Shaping an antibody against a HEPN domain

The surface this binder covers on its target, a bacterial HEPN domain-containing protein, consists of a loop and neighbouring helices, where tyrosines lie among charged side chains. The binder is an antibody Fv. All structures and binding effects here are computed, not measured, and may be mistaken.

Target sequence: MEDKYYSELVLIRMERAAELLKDAEELLINGSYKSANNRAYYAIEKAINALLIDKHIETKTHNGALKMFNVEYVRVENAYFTDEDYRLIAKAEQIRSVSDYDDFYVASKEETKKQVENAQYLIDKIKAYFHYEKN

Starting design: VH: EVQLVQSGAEVKKPGESLKISCKGSGYNFAYHYIGWVRQMPGKGLEWMGIIHPVASFKRYSPSFQGQVTISADKSITTAYLQWSSLKASDTAMYYCARASGKSYTRFDHWGQGTLVTVSS VL: DIVMTQTPLSSPVTLGQPASISCRSSQSLDDILGFTYLYWLQQRPGQPPRLLIYEVSNRASGVPDRFSGSGAGTDFTLKISRVEAEDVGVYYCMQGSYFPATFGGGTKVEIK

This is the structural model for those sequences.
């Protein structure tokens, strides 16, 4: 019963991550770079939440989620998720924050494209984790 | 002692397929990415891609995407690099390298290399 | 892709004298989180590459303390305080801060 509940939540979060990533790709194409950075980060966040839900870990904030991801998935002997992955997530959050709240920040096409590519990479990596670890 | 032992030198003709191997020992194979690096004759090093050898998650340099396939078999602790159709320009030394447990770009152990020669 | 430019291409050095190798990246490798994935590798004649330095300045296991790394931003340096005969070879910088990872063109260290 409880295992099925968490498995369904994992699927829902990963599905939401895919939707947000598609939104980010469309916003990038349309030149809405700040909005694309926003969607790219939240796509990553939903996928990170899926990883935490799989361990029955609840967090209230994105900083809490990132910290728990680092503790539970990066700072372990299993090196599937690495320091580089952690840094990509933290950087995406910072770029999202300046895109959302800094009126003077100018988002470039090249940097935004990189953020969307990084989000695709991370989501693909998290999908592969669930296929690997669950089978 | 961590070791990466690669398969022996190969002499092939253009159009032939090839799969070279990299067997890891002395460590937990599940905890370390394996990368592949090309060194063309008299040239420097080129990063080709990496694989998580148990999960089979892989990432290629754009220059090598679609040109080679990286794979692994956890049951024999071996990673592979393969071509479906070799070109003369594939003539090079190929190294596998183990990444540290915390980083997939810190290659802390290297195989001895496999020389691949492709000529008519 | 990040271009890594090494100078000099060749560094002939008298035994026991210092050597210094420069590596410059086409954009800053500094991370606002304080991490810089810059590596130095040594390739002795006829041998595979060997990790010397990781993350700018940390010596890998078994690397003598005559090897030191430094730098920030776009400019990085490997120093050998007293060159020994076994130090002959080609030295590469490599960056892992941006995908894909890229190498410098190499610097040959040789005894004159």
């Amino acid at each position: 019963m409880e295992d099925k509940y968490y498995s369904e939540l994992v699927l829902i979060r990963m599905e939401r991550a895919a939707e947000l990533l598609k939104d980010a790709e469309e916003l990038l194409i349309n030149g809405s770079y700040k909005s694309a950075n926003n969607r790219a980060y939240y796509a990553i966040e939903k996928a990170i939440n899926a990883l935490l839900i799989d361990k029955h870990i609840e967090t209230k904030t994105h900083n809490g989620a990132l910290k728990m991801f680092n503790v539970e998935y990066v700072r372990v002997e299993n090196a599937y998720f690495t320091d580089e992955d952690y840094r990509l997530i933290a950087k995406a959050e910072q770029i999202r924050s300046v895109s959302d709240y800094d009126d003077f920040y100018v988002a470039s096409k090249e940097e935004t494209k990189k953020q969307v590519e990084n989000a695709q990479y991370l989501i693909d990596k998290i999908k592969a984790y669930f296929h690997y670890e669950k089978n | 002692e961590v070791q990466l032992v690669q398969s022996g030198a190969e002499v092939k003709k253009p159009g032939e397929s090839l799969k070279i191997s990299c067997k890891g020992s002395g460590y937990n194979f599940a905890y370390h990415y394996i990368g592949w690096v090309r060194q063309m004759p008299g040239k420097g090093l080129e990063w080709m891609g990496i694989i998580h050898p148990v999960a089979s998650f892989k990432r290629y340099s754009p220059s090598f995407q679609g040109q080679v396939t990286i794979s692994a078999d956890k049951s024999i602790t071996t990673a592979y690099l393969q071509w479906s159709s070799l070109k003369a320009s594939d003539t090079a030394m190929y190294y596998c390298a183990r990444a540290s447990g915390k980083s997939y770009t810190r290659f802390d152990h290297w195989g001895q290399g496999t020389l691949v020669t492709v000529s008519s | 892709d990040i271009v890594m430019t090494q100078t000099p291409l060749s560094s002939p050095v008298t035994l026991g004298q210092p050597a210094s190798i420069s590596c410059r990246s086409s954009q800053s490798l500094d991370d606002i989180l304080g991490f810089t994935y810059l590596y130095w590798l040594q390739q002795r004649p006829g041998q595979p590459p060997r990790l010397l330095i990781y993350e700018v300045s940390n010596r890998a296991s078994g690397v003598p303390d005559r090897f030191s790394g430094s730098g920030a931003g776009t400019d990085f340096t490997l120093k050998i305080s007293r060159v020994e005969a076994e130090d002959v070879g080609v030295y590469y910088c490599m960056q892992g801060s941006y995908f894909p990872a890229t190498f410098g063109g190499g610097t040959k260290v040789e005894i004159k």

Numbering runs sequentially along each chain. Binder residues are marked VH or VL, and unmarked residues are the target's. Each design modifies the working design, the best so far.

Problem: With threonine in place of VH Lys102 and leucine in place of VL Phe99, where does the design land relative to the start?

Solution: Far below it, by prediction. In CDR-H3, VH Lys102 has a backbone-to-backbone hydrogen bond with Asp83, while VL Phe99 in CDR-L3 has no lasting contact. The new design cannot be placed reliably, and neither substitution can be blamed alone.

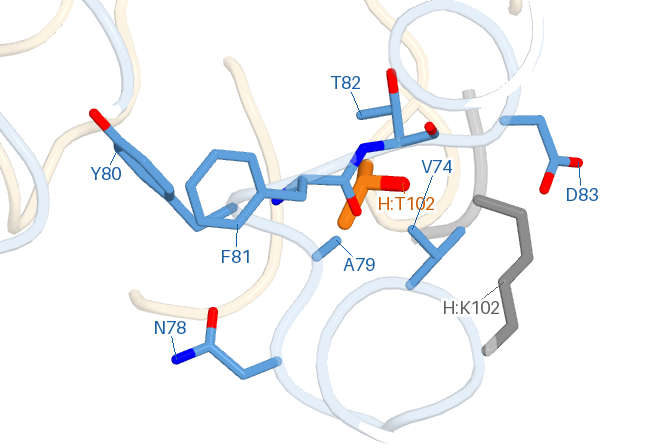
Threonine (orange) in place of VH Lys102 (gray), overlaid on the earlier pose, with target residues including Thr82 and Asp83 in blue. Each close-up shows one of several predicted models, with close polar atoms joined by dashes; a bond that most other predictions lack is treated as absent in the text.

Problem: With proline in place of VH Phe57 and asparagine in place of VH Tyr104, how does binding compare with the working design's?

Solution: It is predicted to be far worse. VH Phe57 in CDR-H2 lies against Tyr121, Asp124, Lys125 and Ala128, and VH Tyr104 in CDR-H3 against Thr82 and Glu84. Without both rings, no convincing pose emerges. Lost packing or a proline-distorted loop could be responsible.

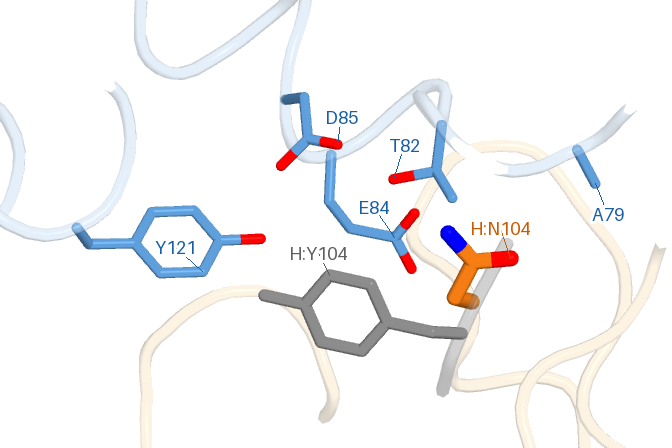
Asparagine in place of VH Tyr104, overlaid on the earlier pose, with Thr82 and Glu84.

Problem: Is phenylalanine in place of VH His52, together with arginine in place of VH Gly101, an upgrade or a downgrade?

Solution: A predicted upgrade, and both carry forward. In CDR-H2, VH Phe52 keeps histidine's contact with Tyr80 and adds Lys125. In CDR-H3, where glycine only grazes Ala79, VH Arg101 hydrogen-bonds to the backbone of Ala79 and Phe81. Either may help, though the pose also shifts, trading contacts elsewhere.

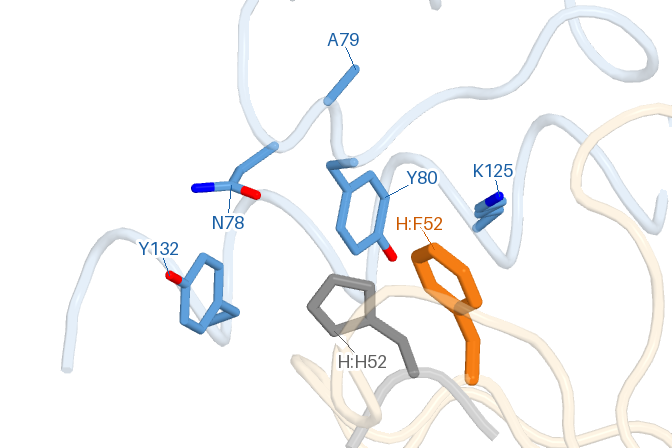
Phenylalanine in place of VH His52, with Tyr80 and Lys125.

Problem: How does binding shift, if at all, with arginine in place of VH Tyr31?

Solution: Predicted binding shifts sharply downward. This CDR-H1 tyrosine rests on the target loop at Asn78, Ala79 and Tyr80, and with arginine the pose becomes uncertain. A flexible, charged chain probably cannot replace the ring's flat surface.

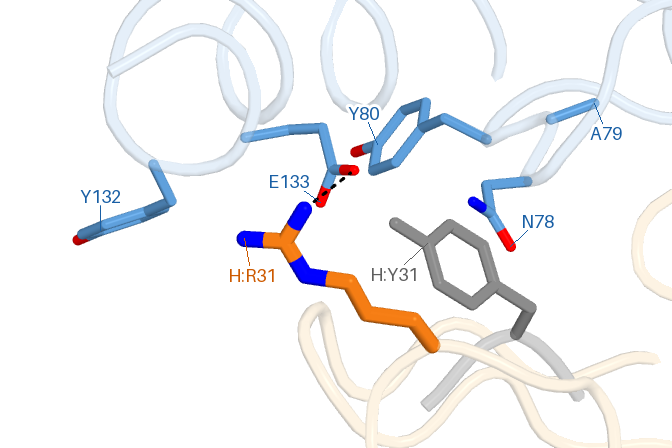
Arginine in place of VH Tyr31, with Asn78, Ala79 and Tyr80.

Problem: Does isoleucine in place of VH Phe57 make a better or a worse binder?

Solution: A better one, as modelled, and it becomes the working design. Isoleucine still meets Tyr121, Asp124 and Lys125 but gives up Ala128. The pose adjusts: VH Tyr31 leaves Asn78 and Ala79 and hydrogen-bonds to Glu133, while VH Tyr33 settles against Thr82. A smaller hydrophobic side chain may let the binder seat more comfortably.

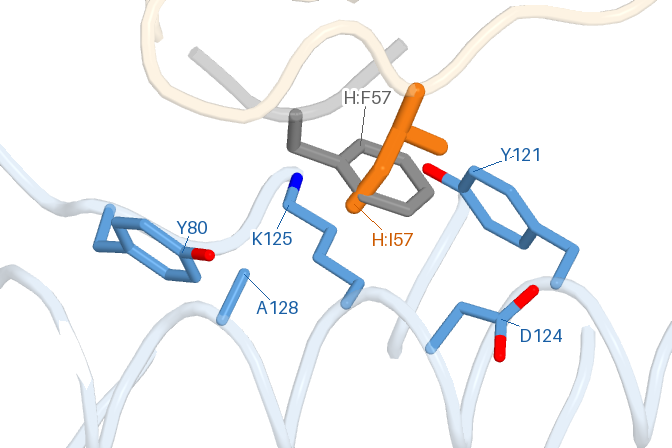
Isoleucine in place of VH Phe57, with Tyr121, Asp124, Lys125 and Ala128.

Problem: How does arginine in place of VH Ile57 change binding?

Solution: It severely erodes predicted binding. The binder adopts a different pose, where arginine forms a salt bridge with Glu84 and touches Tyr121 but loses Asp124 and Lys125. A long, positive side chain likely fits poorly beside Lys125, and a new salt bridge need not mean a better interface.

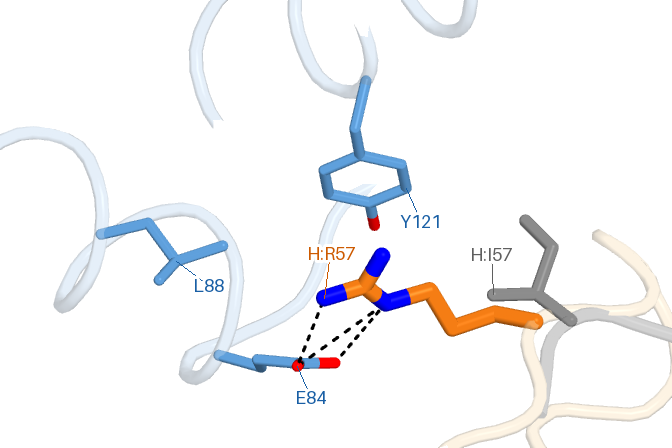
Arginine in place of VH Ile57, the earlier binder overlaid on the new pose, with Glu84, Leu88 and Tyr121.

Problem: Where does histidine in place of VH Lys102 land relative to the working design?

Solution: About on par in the prediction, so lysine stays. Both residues make the backbone hydrogen bond with Asp83. Histidine removes the close approach of like charges between lysine and Arg75, but that repulsion appears to cost little.

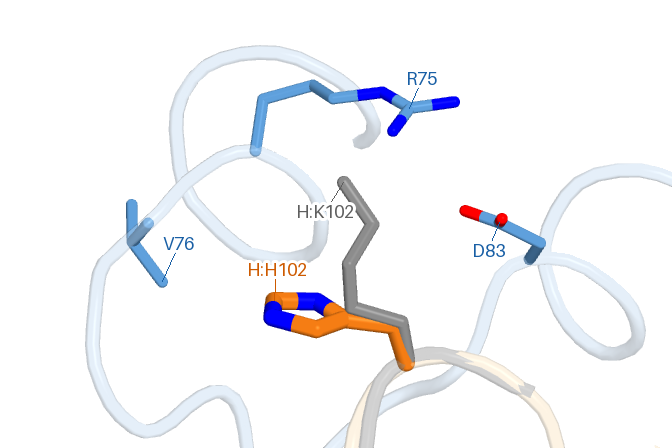
Histidine in place of VH Lys102, with Arg75, Val76 and Asp83.

Problem: With tyrosine in place of VH Lys102, how does the binder compare with the working design?

Solution: It is expected to bind far worse. Tyrosine only brushes Thr82, Asp83 and Glu84, and the backbone bond to Asp83 disappears. Since histidine is tolerated, the cause is probably the larger ring displacing the loop more than the lost charge.

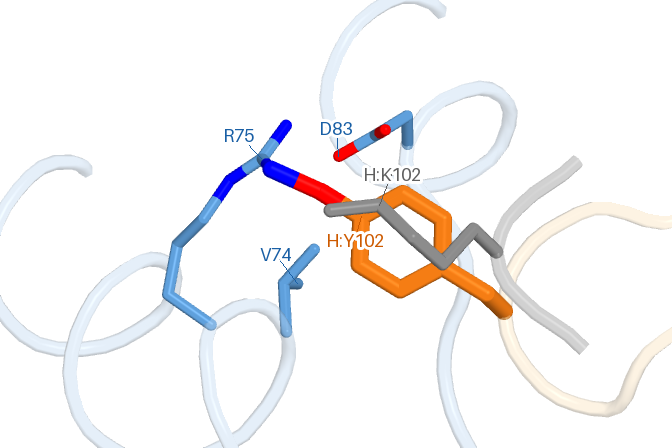
Tyrosine in place of VH Lys102, with Val74, Arg75 and Asp83.

Problem: Is alanine in place of VH Tyr33, with threonine in place of VH Ser103, an upgrade or a downgrade?

Solution: A large predicted downgrade, with no dependable pose. VH Tyr33 in CDR-H1 leans on Thr82 and hydrogen-bonds to Tyr121 and Lys125, while VH Ser103 in CDR-H3 hydrogen-bonds to Glu84. Alanine removes both ring and hydroxyl, and threonine adds a methyl that might crowd the site. Their effects cannot be separated.

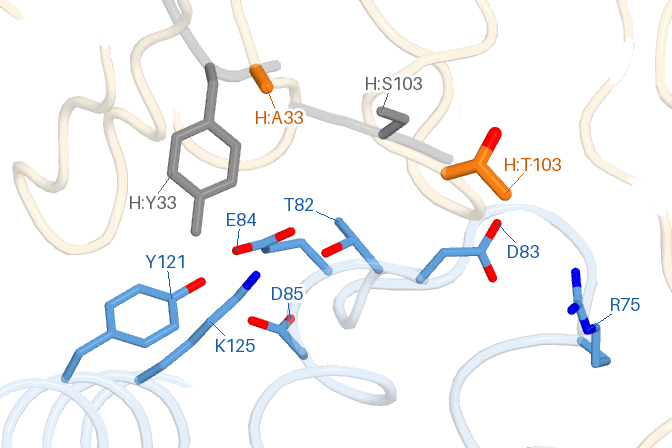
Alanine in place of VH Tyr33 and threonine in place of VH Ser103, with Thr82, Glu84, Tyr121 and Lys125.

Problem: How does binding shift, if at all, with serine in place of VH Ala55 and leucine in place of VH Ser103?

Solution: Steeply downward, as computed. In the working design, VH Ala55 in CDR-H2 touches Tyr132 and VH Ser103 bonds to Glu84; afterwards the binder's position is unresolved. Leucine's side chain cannot hydrogen-bond, and serine makes a nonpolar contact more polar, so either could contribute.

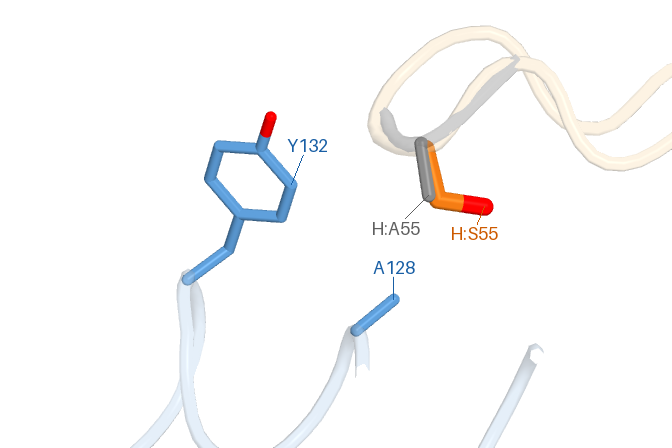
Serine in place of VH Ala55, overlaid on the earlier pose, with Ala128 and Tyr132.

Problem: Does tryptophan in place of VL Gly96 make a better or a worse binder?

Solution: A much worse one, by prediction. This CDR-L3 glycine hydrogen-bonds to Arg87 through its backbone, and the tryptophan design finds no trustworthy fit. The loop may need glycine's small size or its freedom to bend.

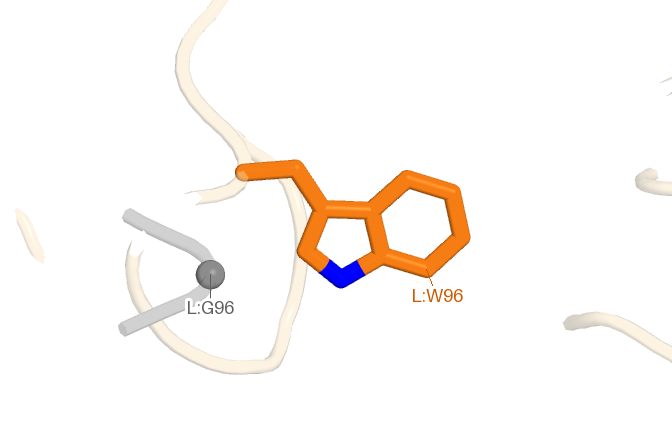
Tryptophan in place of VL Gly96, with no target residue near enough to draw.

Problem: How do aspartate in place of VH Asn28 and glutamate in place of VL Tyr98 change binding?

Solution: They boost predicted binding, and both join the working design. In CDR-L3, tyrosine only skims Arg87 and Lys91, whereas VL Glu98 forms salt bridges with Lys91 and Lys114. The framework residue VL Asp1 also pairs with Lys114. VH position 28, in CDR-H1, has no stable contact before or after, so glutamate is the likelier contributor, though it is not tested alone.

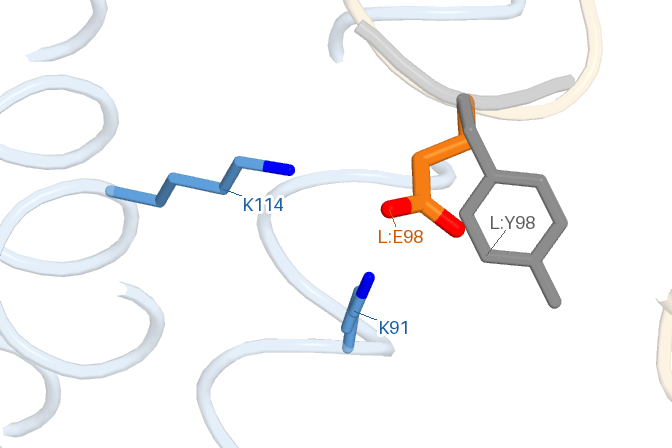
Glutamate in place of VL Tyr98, with Lys91 and Lys114.

Problem: Where does glycine in place of VH Arg101 land relative to the working design?

Solution: Below it, as modelled. Arginine by now hydrogen-bonds to the backbone of Asn78 and Ala79, while glycine scarcely reaches Ala79. Among other rearrangements, VL Tyr37 loses its hydrogen bond to Asp83. This reversal isolates arginine's contribution, which plausibly comes from holding the target loop's backbone.

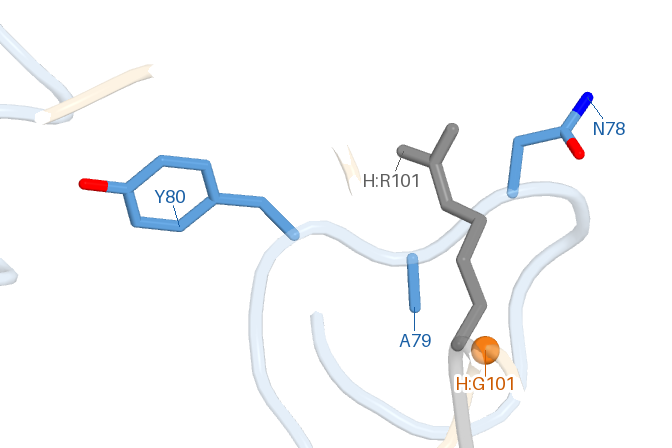
Glycine in place of VH Arg101, with Asn78, Ala79 and Tyr80.

Problem: With arginine in place of VH Ser103 and tyrosine in place of VL Glu98, how does the binder compare with the working design?

Solution: It is predicted to bind far worse, and no clear pose remains. The substitutions remove serine's hydroxyl, which bonds to Glu84, and the charge that pairs with Lys91 and Lys114. Arginine could attract Glu84 but may be too long here. Neither substitution is isolated.

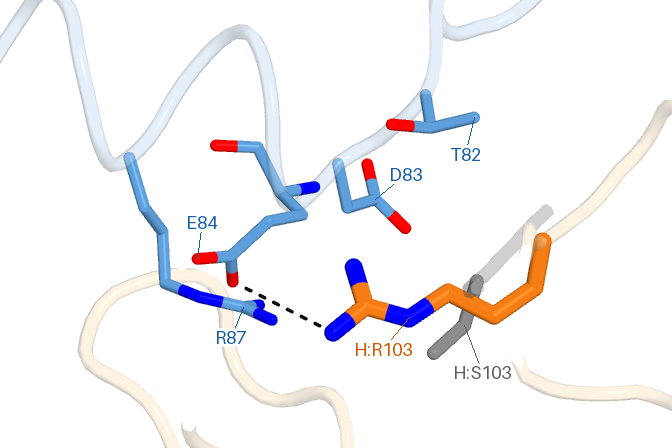
Arginine in place of VH Ser103, with Asp83, Glu84 and Arg87.

The best design overall carries VH Asp28, VH Phe52, VH Ile57, VH Arg101 and VL Glu98. It is predicted to bind far better than the start, with a confidently modelled interface.

Final design: VH: EVQLVQSGAEVKKPGESLKISCKGSGYDFAYHYIGWVRQMPGKGLEWMGIIFPVASIKRYSPSFQGQVTISADKSITTAYLQWSSLKASDTAMYYCARASRKSYTRFDHWGQGTLVTVSS VL: DIVMTQTPLSSPVTLGQPASISCRSSQSLDDILGFTYLYWLQQRPGQPPRLLIYEVSNRASGVPDRFSGSGAGTDFTLKISRVEAEDVGVYYCMQGSEFPATFGGGTKVEIK

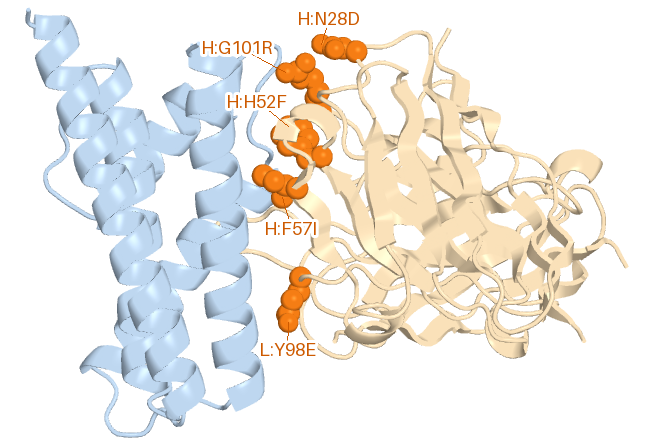
The whole final complex, target pale blue and binder pale orange, with side chains that differ from the start as orange spheres.

Against this target, the predictions favor aromatic and hydrophobic side chains over the patch around Tyr80, Tyr121 and Lys125. VH Tyr31, VH Tyr33 and VH Phe52 supply rings, and at VH position 57 compact isoleucine is preferred to phenylalanine. They also favor arginine at VH position 101, to reach the target loop's backbone, and lysine or histidine at VH position 102, which preserve the backbone bond to Asp83. Small hydroxyl side chains at VH Ser103 and VH Thr105 appear to suit Glu84, and an acid at VL position 98 appears to suit Lys91 and Lys114, though these readings rest on contacts and paired substitutions.

The predictions argue against arginine at VH positions 31 and 57, tyrosine at VH position 102 and tryptophan at VL position 96. They also suggest leaving VH Ser103 alone: every design that replaces it fares far worse, although each carries a second substitution.